Interviewer: The target is a DUF2442 domain-containing protein from Tepidiphilus.

Target sequence: MEITEESFIQAQQRMEELRQRGHAICAHYDPAKNRIVIGLNTGMEISFPPDRVPGLGDATAEELAAIEISPSGLGLHWPRRDVDLFLPAVLQGEFGSRTALIHG

Starting antibody Fv, with heavy (HC) and light (LC) chains each numbered sequentially: VH: EVKLVESGGGLVQPGGSLSLSCAASGFTFSSYRMTWVRQPPGKALEWLALIRDYPRGYTTEYSASVKGRFTISRDNSQSILYLQMNALRAEDSATYYCTRALRFMYGSAYWGQGTTLTVSS VL: DIQMTQSPASLSVSVGETVTITCRATKNISYYLAWYQQKQGRSPQLLVYAAILLEDGVPSRFSGSGSGTQFSLRINSLQSEDFGNYYCQHADNKSMTFGGGTKLEIK

Here is the predicted structure of the unmutated complex.
Amino acid sequence: MEITEESFIQAQQRMEELRQRGHAICAHYDPAKNRIVIGLNTGMEISFPPDRVPGLGDATAEELAAIEISPSGLGLHWPRRDVDLFLPAVLQGEFGSRTALIHG
Amino acid sequence: EVKLVESGGGLVQPGGSLSLSCAASGFTFSSYRMTWVRQPPGKALEWLALIRDYPRGYTTEYSASVKGRFTISRDNSQSILYLQMNALRAEDSATYYCTRALRFMYGSAYWGQGTTLTVSS
Amino acid sequence: DIQMTQSPASLSVSVGETVTITCRATKNISYYLAWYQQKQGRSPQLLVYAAILLEDGVPSRFSGSGSGTQFSLRINSLQSEDFGNYYCQHADNKSMTFGGGTKLEIK
Repeated sequence: MEITEESFIQAQQRMEELRQRGHAICAHYDPAKNRIVIGLNTGMEISFPPDRVPGLGDATAEELAAIEISPSGLGLHWPRRDVDLFLPAVLQGEFGSRTALIHG
Repeated sequence: EVKLVESGGGLVQPGGSLSLSCAASGFTFSSYRMTWVRQPPGKALEWLALIRDYPRGYTTEYSASVKGRFTISRDNSQSILYLQMNALRAEDSATYYCTRALRFMYGSAYWGQGTTLTVSS
Repeated sequence: DIQMTQSPASLSVSVGETVTITCRATKNISYYLAWYQQKQGRSPQLLVYAAILLEDGVPSRFSGSGSGTQFSLRINSLQSEDFGNYYCQHADNKSMTFGGGTKLEIK
């Protein structure tokens, strides 16, 4: 993201705007379809395969099923794999190349 | 109130060993990742090691600068974090901080006041 | 390995001004960046996590922005208690890397 004066002004309000645009209220793993499923406050449901998330592609169904949602609803956490996912990036279609997760 | 208190710093000769400890209170100790970070006088912060929480089996990671010389460990019954430092060198002279990680996004939310190690002959 | 380059190394400003400190990563780290303040003789304190989220209790004049490889911390309407050192940090599940720091001094 290119950093501008407008982006700085908007950053002060970003937490609440991000939450209102979409935050997780529930999450689970569907082993039959091999998909992580996230329900949003907006009423939408999104899903994606675990191998899109660095660090989850080789996880077991039990590990994938253990999902925690951060208090803000903007983070998803898989404690048994120590993987954190930032939901606003996912809503933009970005799972990103994160070198530390690729190294693990 | 979350509180972290480091102790065990002092003066050591090169090649020596020292164990630091960090007494933790005000939270469920075993539920949090803990780290050690150091800061040489007048220089930047440097991460040294982390030890994970109960769901992650208390596994550890080390920076390349200390791997093989330093060992992080925890006593979850007493809520104490440790750093065993061996084969100490002059460049290990620093203030050492104990930190408690965030539960989300890996940063260090709480820091102790630090304990100072000086390695000199 | 990921390196974090912080700029400027030091900055001399007056109370009431707005300052911007930048941090650049050698690889895409998405939003896995934190900002810390360290006042002279004190321990660091977390200001921003996930690149853009303000830690509880941190004044709203602080804000973080950026993702990927370029990040900024902005302090609006600088106050006397804001002088000190600032560090960015990449942190993930296996390692952490701090930037070299920025010293913010009174003009």

Designer: All structures and binding outcomes here are computed predictions, and none has been measured.

Interviewer: The first trial pairs LC Y32F with LC N93S. Y32 packs against target D84 and N93 against target D82, each hydrogen-bonding to its partner's backbone. Does this make the binder stickier?

Designer: No, it is predicted to be less sticky, with no reliable placement on the target. Losing the hydroxyl and the amide may cost backbone bonds, but neither mutation is tested alone.

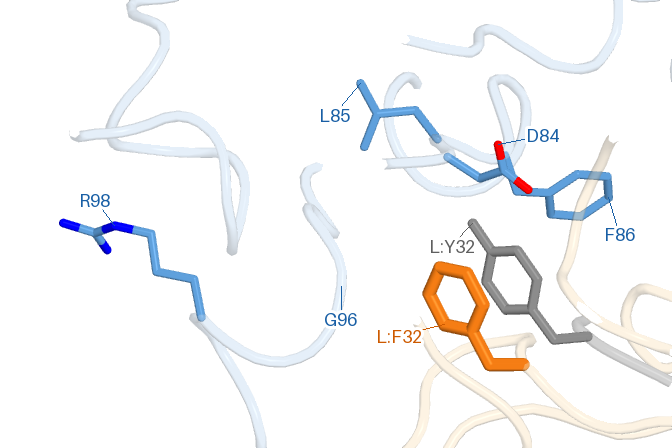
LC Y32F near target D84 and F86, with the old side chain gray, the new one orange and target residues blue. These views use one predicted model apiece and draw its polar contacts as dashes; the description keeps to bonds found in a majority of the models.

Interviewer: HC R33 forms a salt bridge with target D82. Would R33K help or hurt?

Designer: It helps in the prediction and becomes the baseline. Lysine keeps the bridge and also packs against D82, while LC Y32 gains a bond to the target F86 backbone. The slimmer cation may fit better.

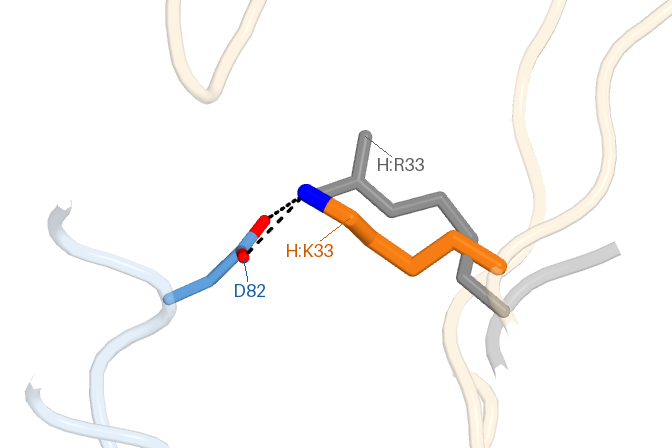
HC R33K beside target D82.

Interviewer: HC Y106 lies against target D84 and bonds to its backbone, while LC S95 has no consistent contact. With Y106H and S95T, is the complex more or less stable?

Designer: Much less stable, as modelled. Histidine bonds to D84, but no longer to its backbone, and threonine adds no contact. HC K33's packing on D82 and LC Y32's bond to F86 disappear. The shorter ring may fall short of the target strand.

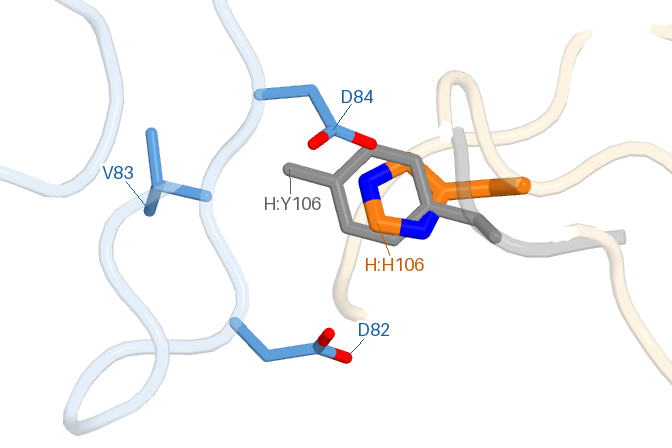
HC Y106H by target D82, V83 and D84.

Interviewer: Does HC Y106H with LC N93S make it stickier? The original residues bond to the backbone at target D84 and D82, respectively.

Designer: No, far less sticky by prediction, and the binding position is uncertain. Shortening both side chains plausibly loosens the grip on that strand.

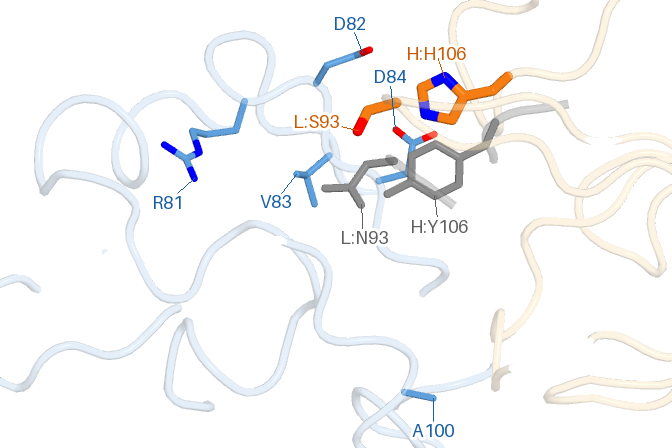
LC N93S and HC Y106H around target R81 to D84.

Interviewer: HC M105 bonds through its backbone to target D84 and packs against F86. LC Y31 touches target F86 and A89. Would M105I with Y31T help or hurt?

Designer: The pair is expected to hurt badly, and no convincing complex emerges. Short, branched side chains may cover F86 less well than flexible methionine and an aromatic ring.

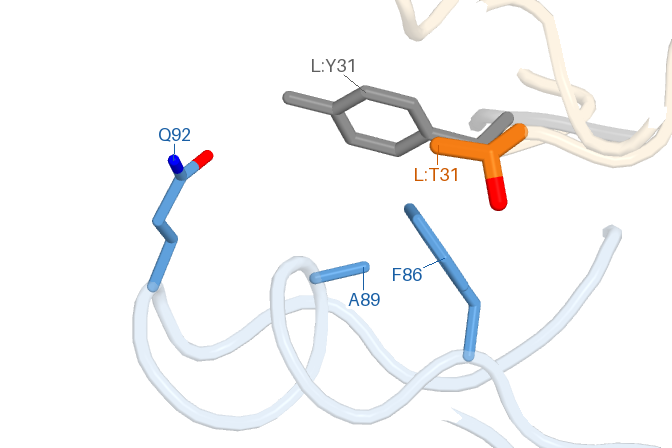
LC Y31T, overlaid on the earlier pose, near target F86 and A89.

Interviewer: Take LC S30I, Y32K and A50T. S30 grazes target A89, E94 and G96. Y32 bonds to the D84 and F86 backbone and touches G96 and S97, while A50 rests against F86. More or less stable?

Designer: Far less stable in the prediction, with no dependable pose. Lysine removes a ring and threonine could crowd F86, though the effects can't be separated.

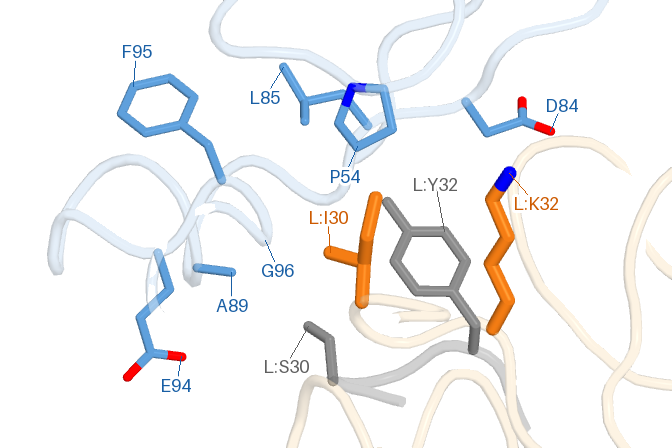
LC Y32K and S30I near target D84, A89 and G96.

Interviewer: HC P55 just brushes target P79 and R80. Does P55D improve stickiness when combined with HC Y106H and LC N93S, at the backbone contacts to D84 and D82?

Designer: No, predicted binding is far weaker and the placement unclear. The other two mutations already fare poorly together, so this says little about aspartate.

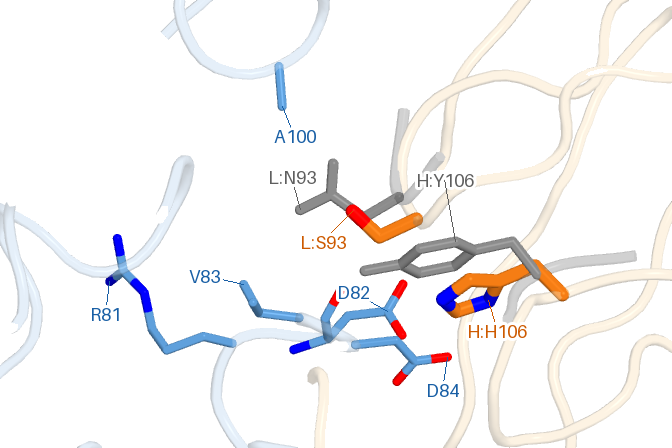
HC Y106H and LC N93S, overlaid on the earlier pose, by target R81 to D84.

Interviewer: HC R52 packs against target D82 and forms a salt bridge with it. LC Y32 bonds to the target backbone at D84 and F86. Would R52F with Y32F help or hurt?

Designer: They help, computationally, and both enter the baseline. F52 packs against D82 and F32 against D84, without the former polar bonds. HC P55 settles onto target P79 and R80, while HC R56 trades its P79 contacts and D82 bridge for packing on R80. Snug packing may compensate, with HC K33 still balancing D82's charge. The Y32 hydroxyl appears dispensable here.

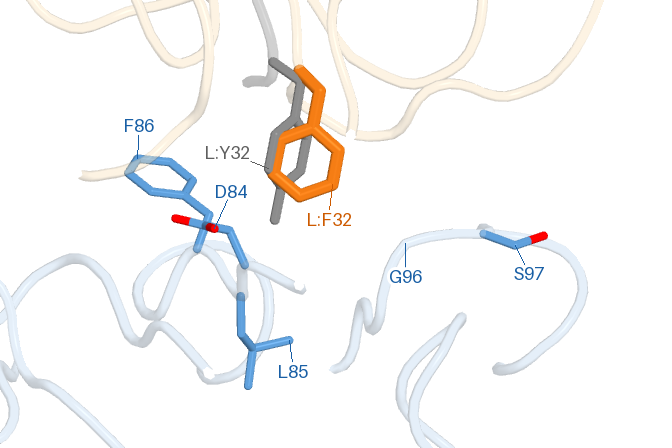
LC Y32F near target D84, L85 and F86.

Interviewer: HC K33 and R103 form salt bridges with target D82 and E68, respectively. Do K33Y and R103F leave the complex more or less stable?

Designer: Much less stable, as computed, and it has no trustworthy arrangement. Both acids lose their positive partners, which rings probably cannot replace.

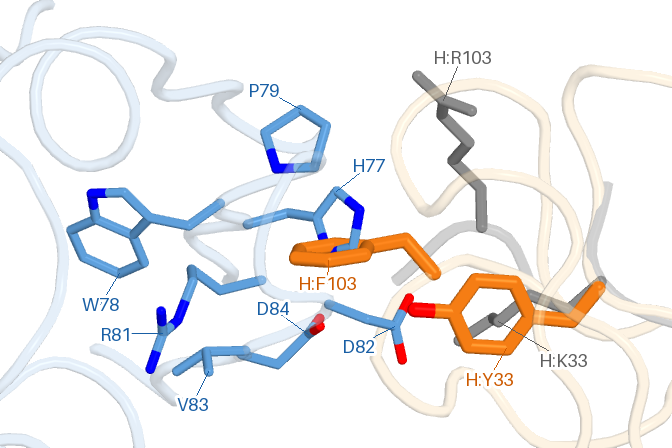
HC R103F and K33Y, overlaid on the earlier pose, near target H77 and D82.

Interviewer: Now HC F104H, HC M105N and LC N28W. F104 covers target E68 through P71 and H77, M105 contacts D84 and F86, and N28 skims S97 and R98. Stickier?

Designer: No, far less sticky in the model, which cannot place the binder with confidence. Making the HC CDR3 loop more polar may spoil its packing, though tryptophan could contribute.

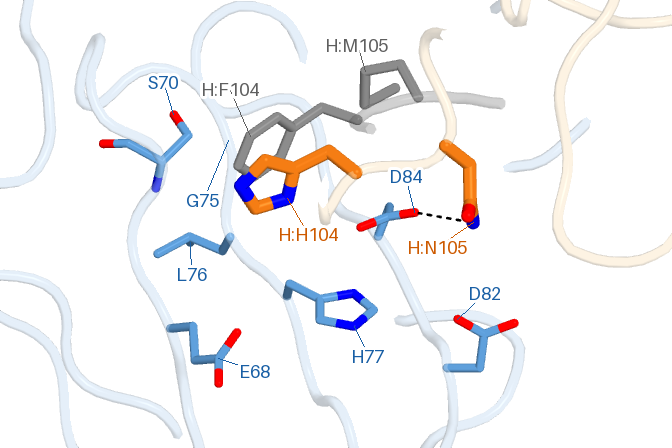
HC F104H and M105N near target E68, H77 and D84.

Interviewer: Would HC F52L, LC N28L and LC L53H help or hurt? F52 touches target D82, N28 hardly reaches S97 and R98, and L53 sits against M15, L74 and F86.

Designer: They are predicted to hurt greatly, leaving the pose unresolved. Polar histidine may suit that greasy patch poorly, and losing the ring at HC 52 could also matter.

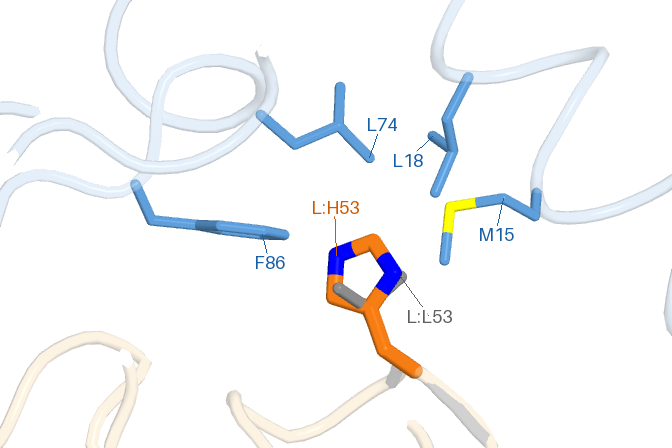
LC L53H, overlaid on the earlier pose, near target M15, L74 and F86.

Interviewer: LC A91 has no lasting target contact. With A91T alone, is the complex more or less stable?

Designer: Far less stable by prediction, without a credible binding position. Target contacts don't explain this. Perhaps the larger residue disturbs the antibody's own loop packing.

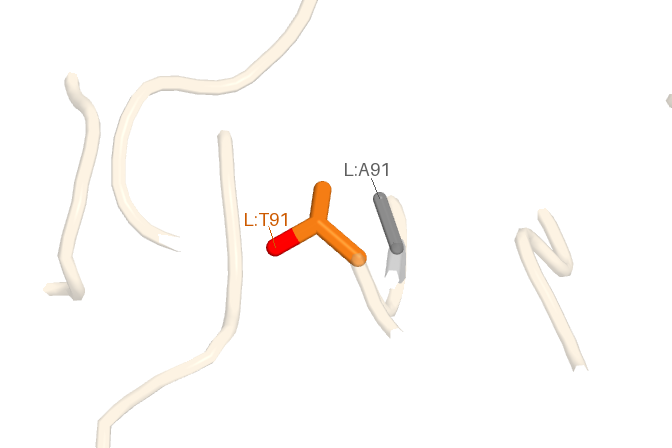
LC A91T, with no target residue close enough to draw.

Interviewer: HC M105 and LC I52 both touch target F86, and LC N28 lies at the fringe by S97 and R98. Do M105K, I52Q and N28T make it stickier?

Designer: No, expected binding is much weaker, and no clear complex forms. Charged and polar groups likely make poor neighbours for F86, although no mutation is isolated.

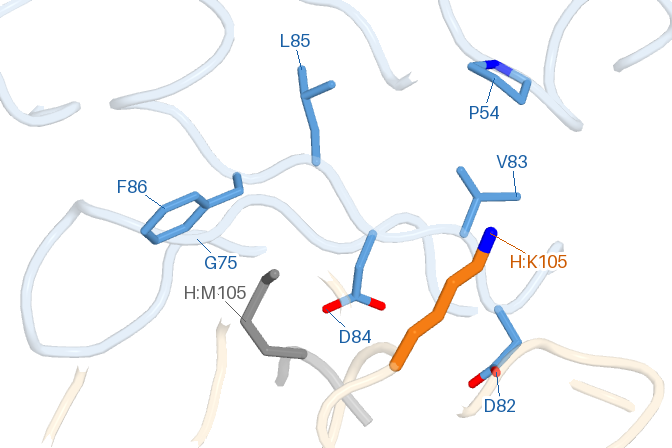
HC M105K, overlaid on the earlier pose, near target D84 and F86.

Interviewer: In the HC, F52 packs against target D82, R56 lies along R80 to D82, and Y58 has no regular contact. Would F52Y, R56M and Y58F help or hurt?

Designer: Together they help the predicted interaction and become the baseline. Y52 and M56 keep those contacts, and F58 makes none. HC F104 gains target G75 and L76, while LC N93 loses its D82 backbone bond. Methionine may preserve packing while removing repulsion from R80 and R81, but the credit belongs to the set.

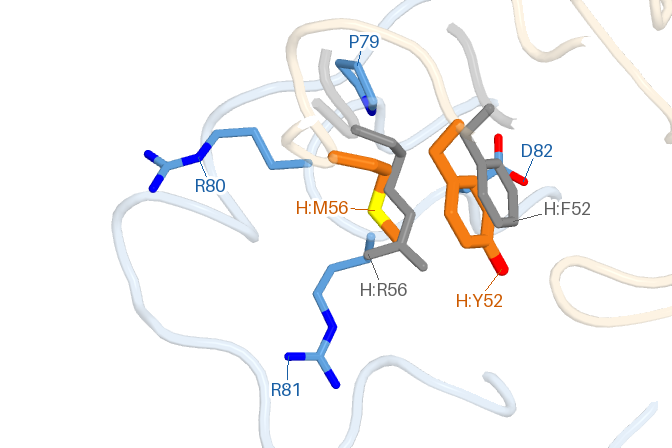
HC R56M and F52Y beside target P79 to D82.

Interviewer: HC P55 packs against target P79 and R80, and LC D92 makes no stable contact. With P55Y and D92Y, more or less stable?

Designer: Less stable, as modelled. Y55 keeps those neighbours and Y92 reaches target S97, but the binder shifts. HC F104 loses G75 and L76, and HC Y106 loses its D84 backbone bond. Extra bulk at the rim may displace the centre.

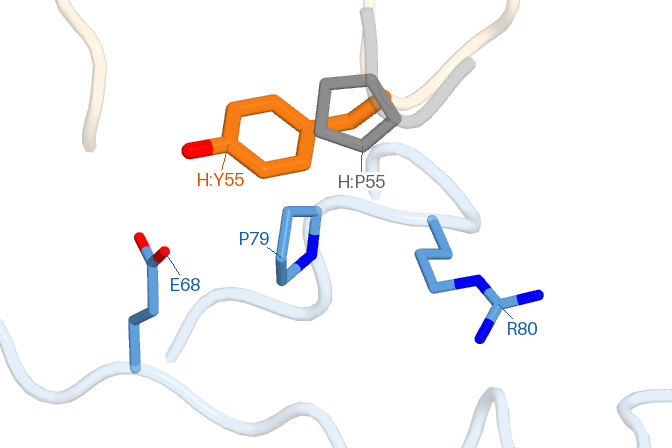
HC P55Y near target P79 and R80.

Interviewer: LC S30 only grazes target A89, E94 and G96. Does S30N make it stickier?

Designer: No, less sticky by prediction. Asparagine packs against G96, but the pose moves and HC F104 loses target L76. The new edge contact seems not to repay that shift.

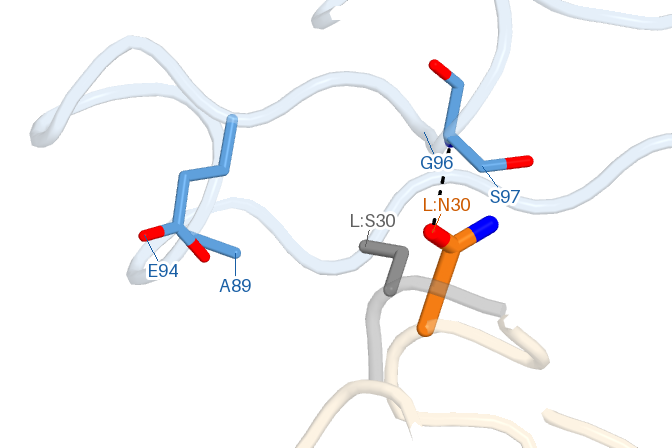
LC S30N near target A89, E94 and G96.

Interviewer: Would LC S30E, at that same edge, help or hurt alongside LC Y31N, where tyrosine touches target F86 and A89?

Designer: The pair is predicted to hurt severely. E30 forms a salt bridge with target R98, but N31 has no consistent contact, the binder shifts, and HC F104 leaves G75 and L76. The bridge apparently cannot offset the lost packing.

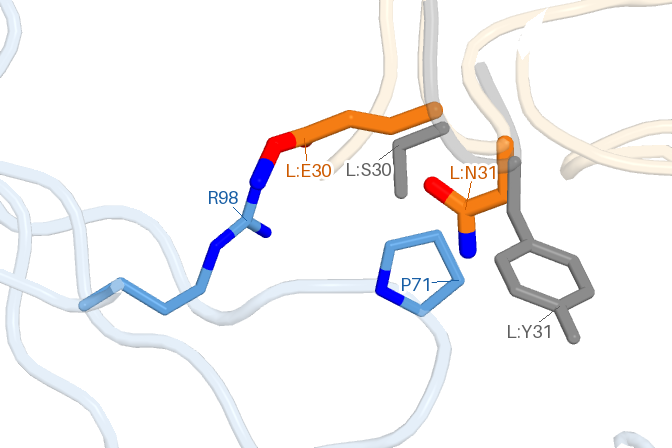
LC Y31N and S30E near target P71 and R98, with the old binder overlaid on the new pose.

Interviewer: Which design is best overall?

Designer: The one carrying HC R33K, R52Y, R56M and Y58F with LC Y32F. It is predicted to bind far better than the start, with a confidently modelled interface.

Its sequence: VH: EVKLVESGGGLVQPGGSLSLSCAASGFTFSSYKMTWVRQPPGKALEWLALIYDYPMGFTTEYSASVKGRFTISRDNSQSILYLQMNALRAEDSATYYCTRALRFMYGSAYWGQGTTLTVSS VL: DIQMTQSPASLSVSVGETVTITCRATKNISYFLAWYQQKQGRSPQLLVYAAILLEDGVPSRFSGSGSGTQFSLRINSLQSEDFGNYYCQHADNKSMTFGGGTKLEIK

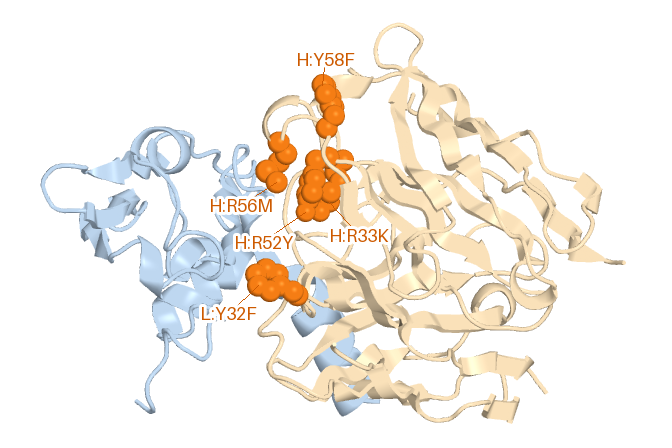
The final complex, with the target pale blue, the binder pale orange and mutated side chains as orange spheres.

Interviewer: What does this target want from a binder?

Designer: The predictions favor a grip on the target strand from D82 to F86. Around D82, that means lysine at HC 33, an aromatic at HC 52 and uncharged methionine at HC 56, beside R80 and R81. HC Y106 and LC N93 supply backbone bonds, and LC F32 packs against D84.

Target F86 favors nonpolar cover from HC M105 and LC Y31, A50, I52 and L53. HC F104 fills the neighbouring surface around P71 and H77, while HC R103 pairs with E68. Much of this comes from combined mutations, so individual preferences remain inferences.

The predictions argue against polar replacements around F86, shortening HC Y106, removing the cations at HC 33 and 103 together, enlarging LC S30 or A91, and gaining rim contacts at the expense of central packing.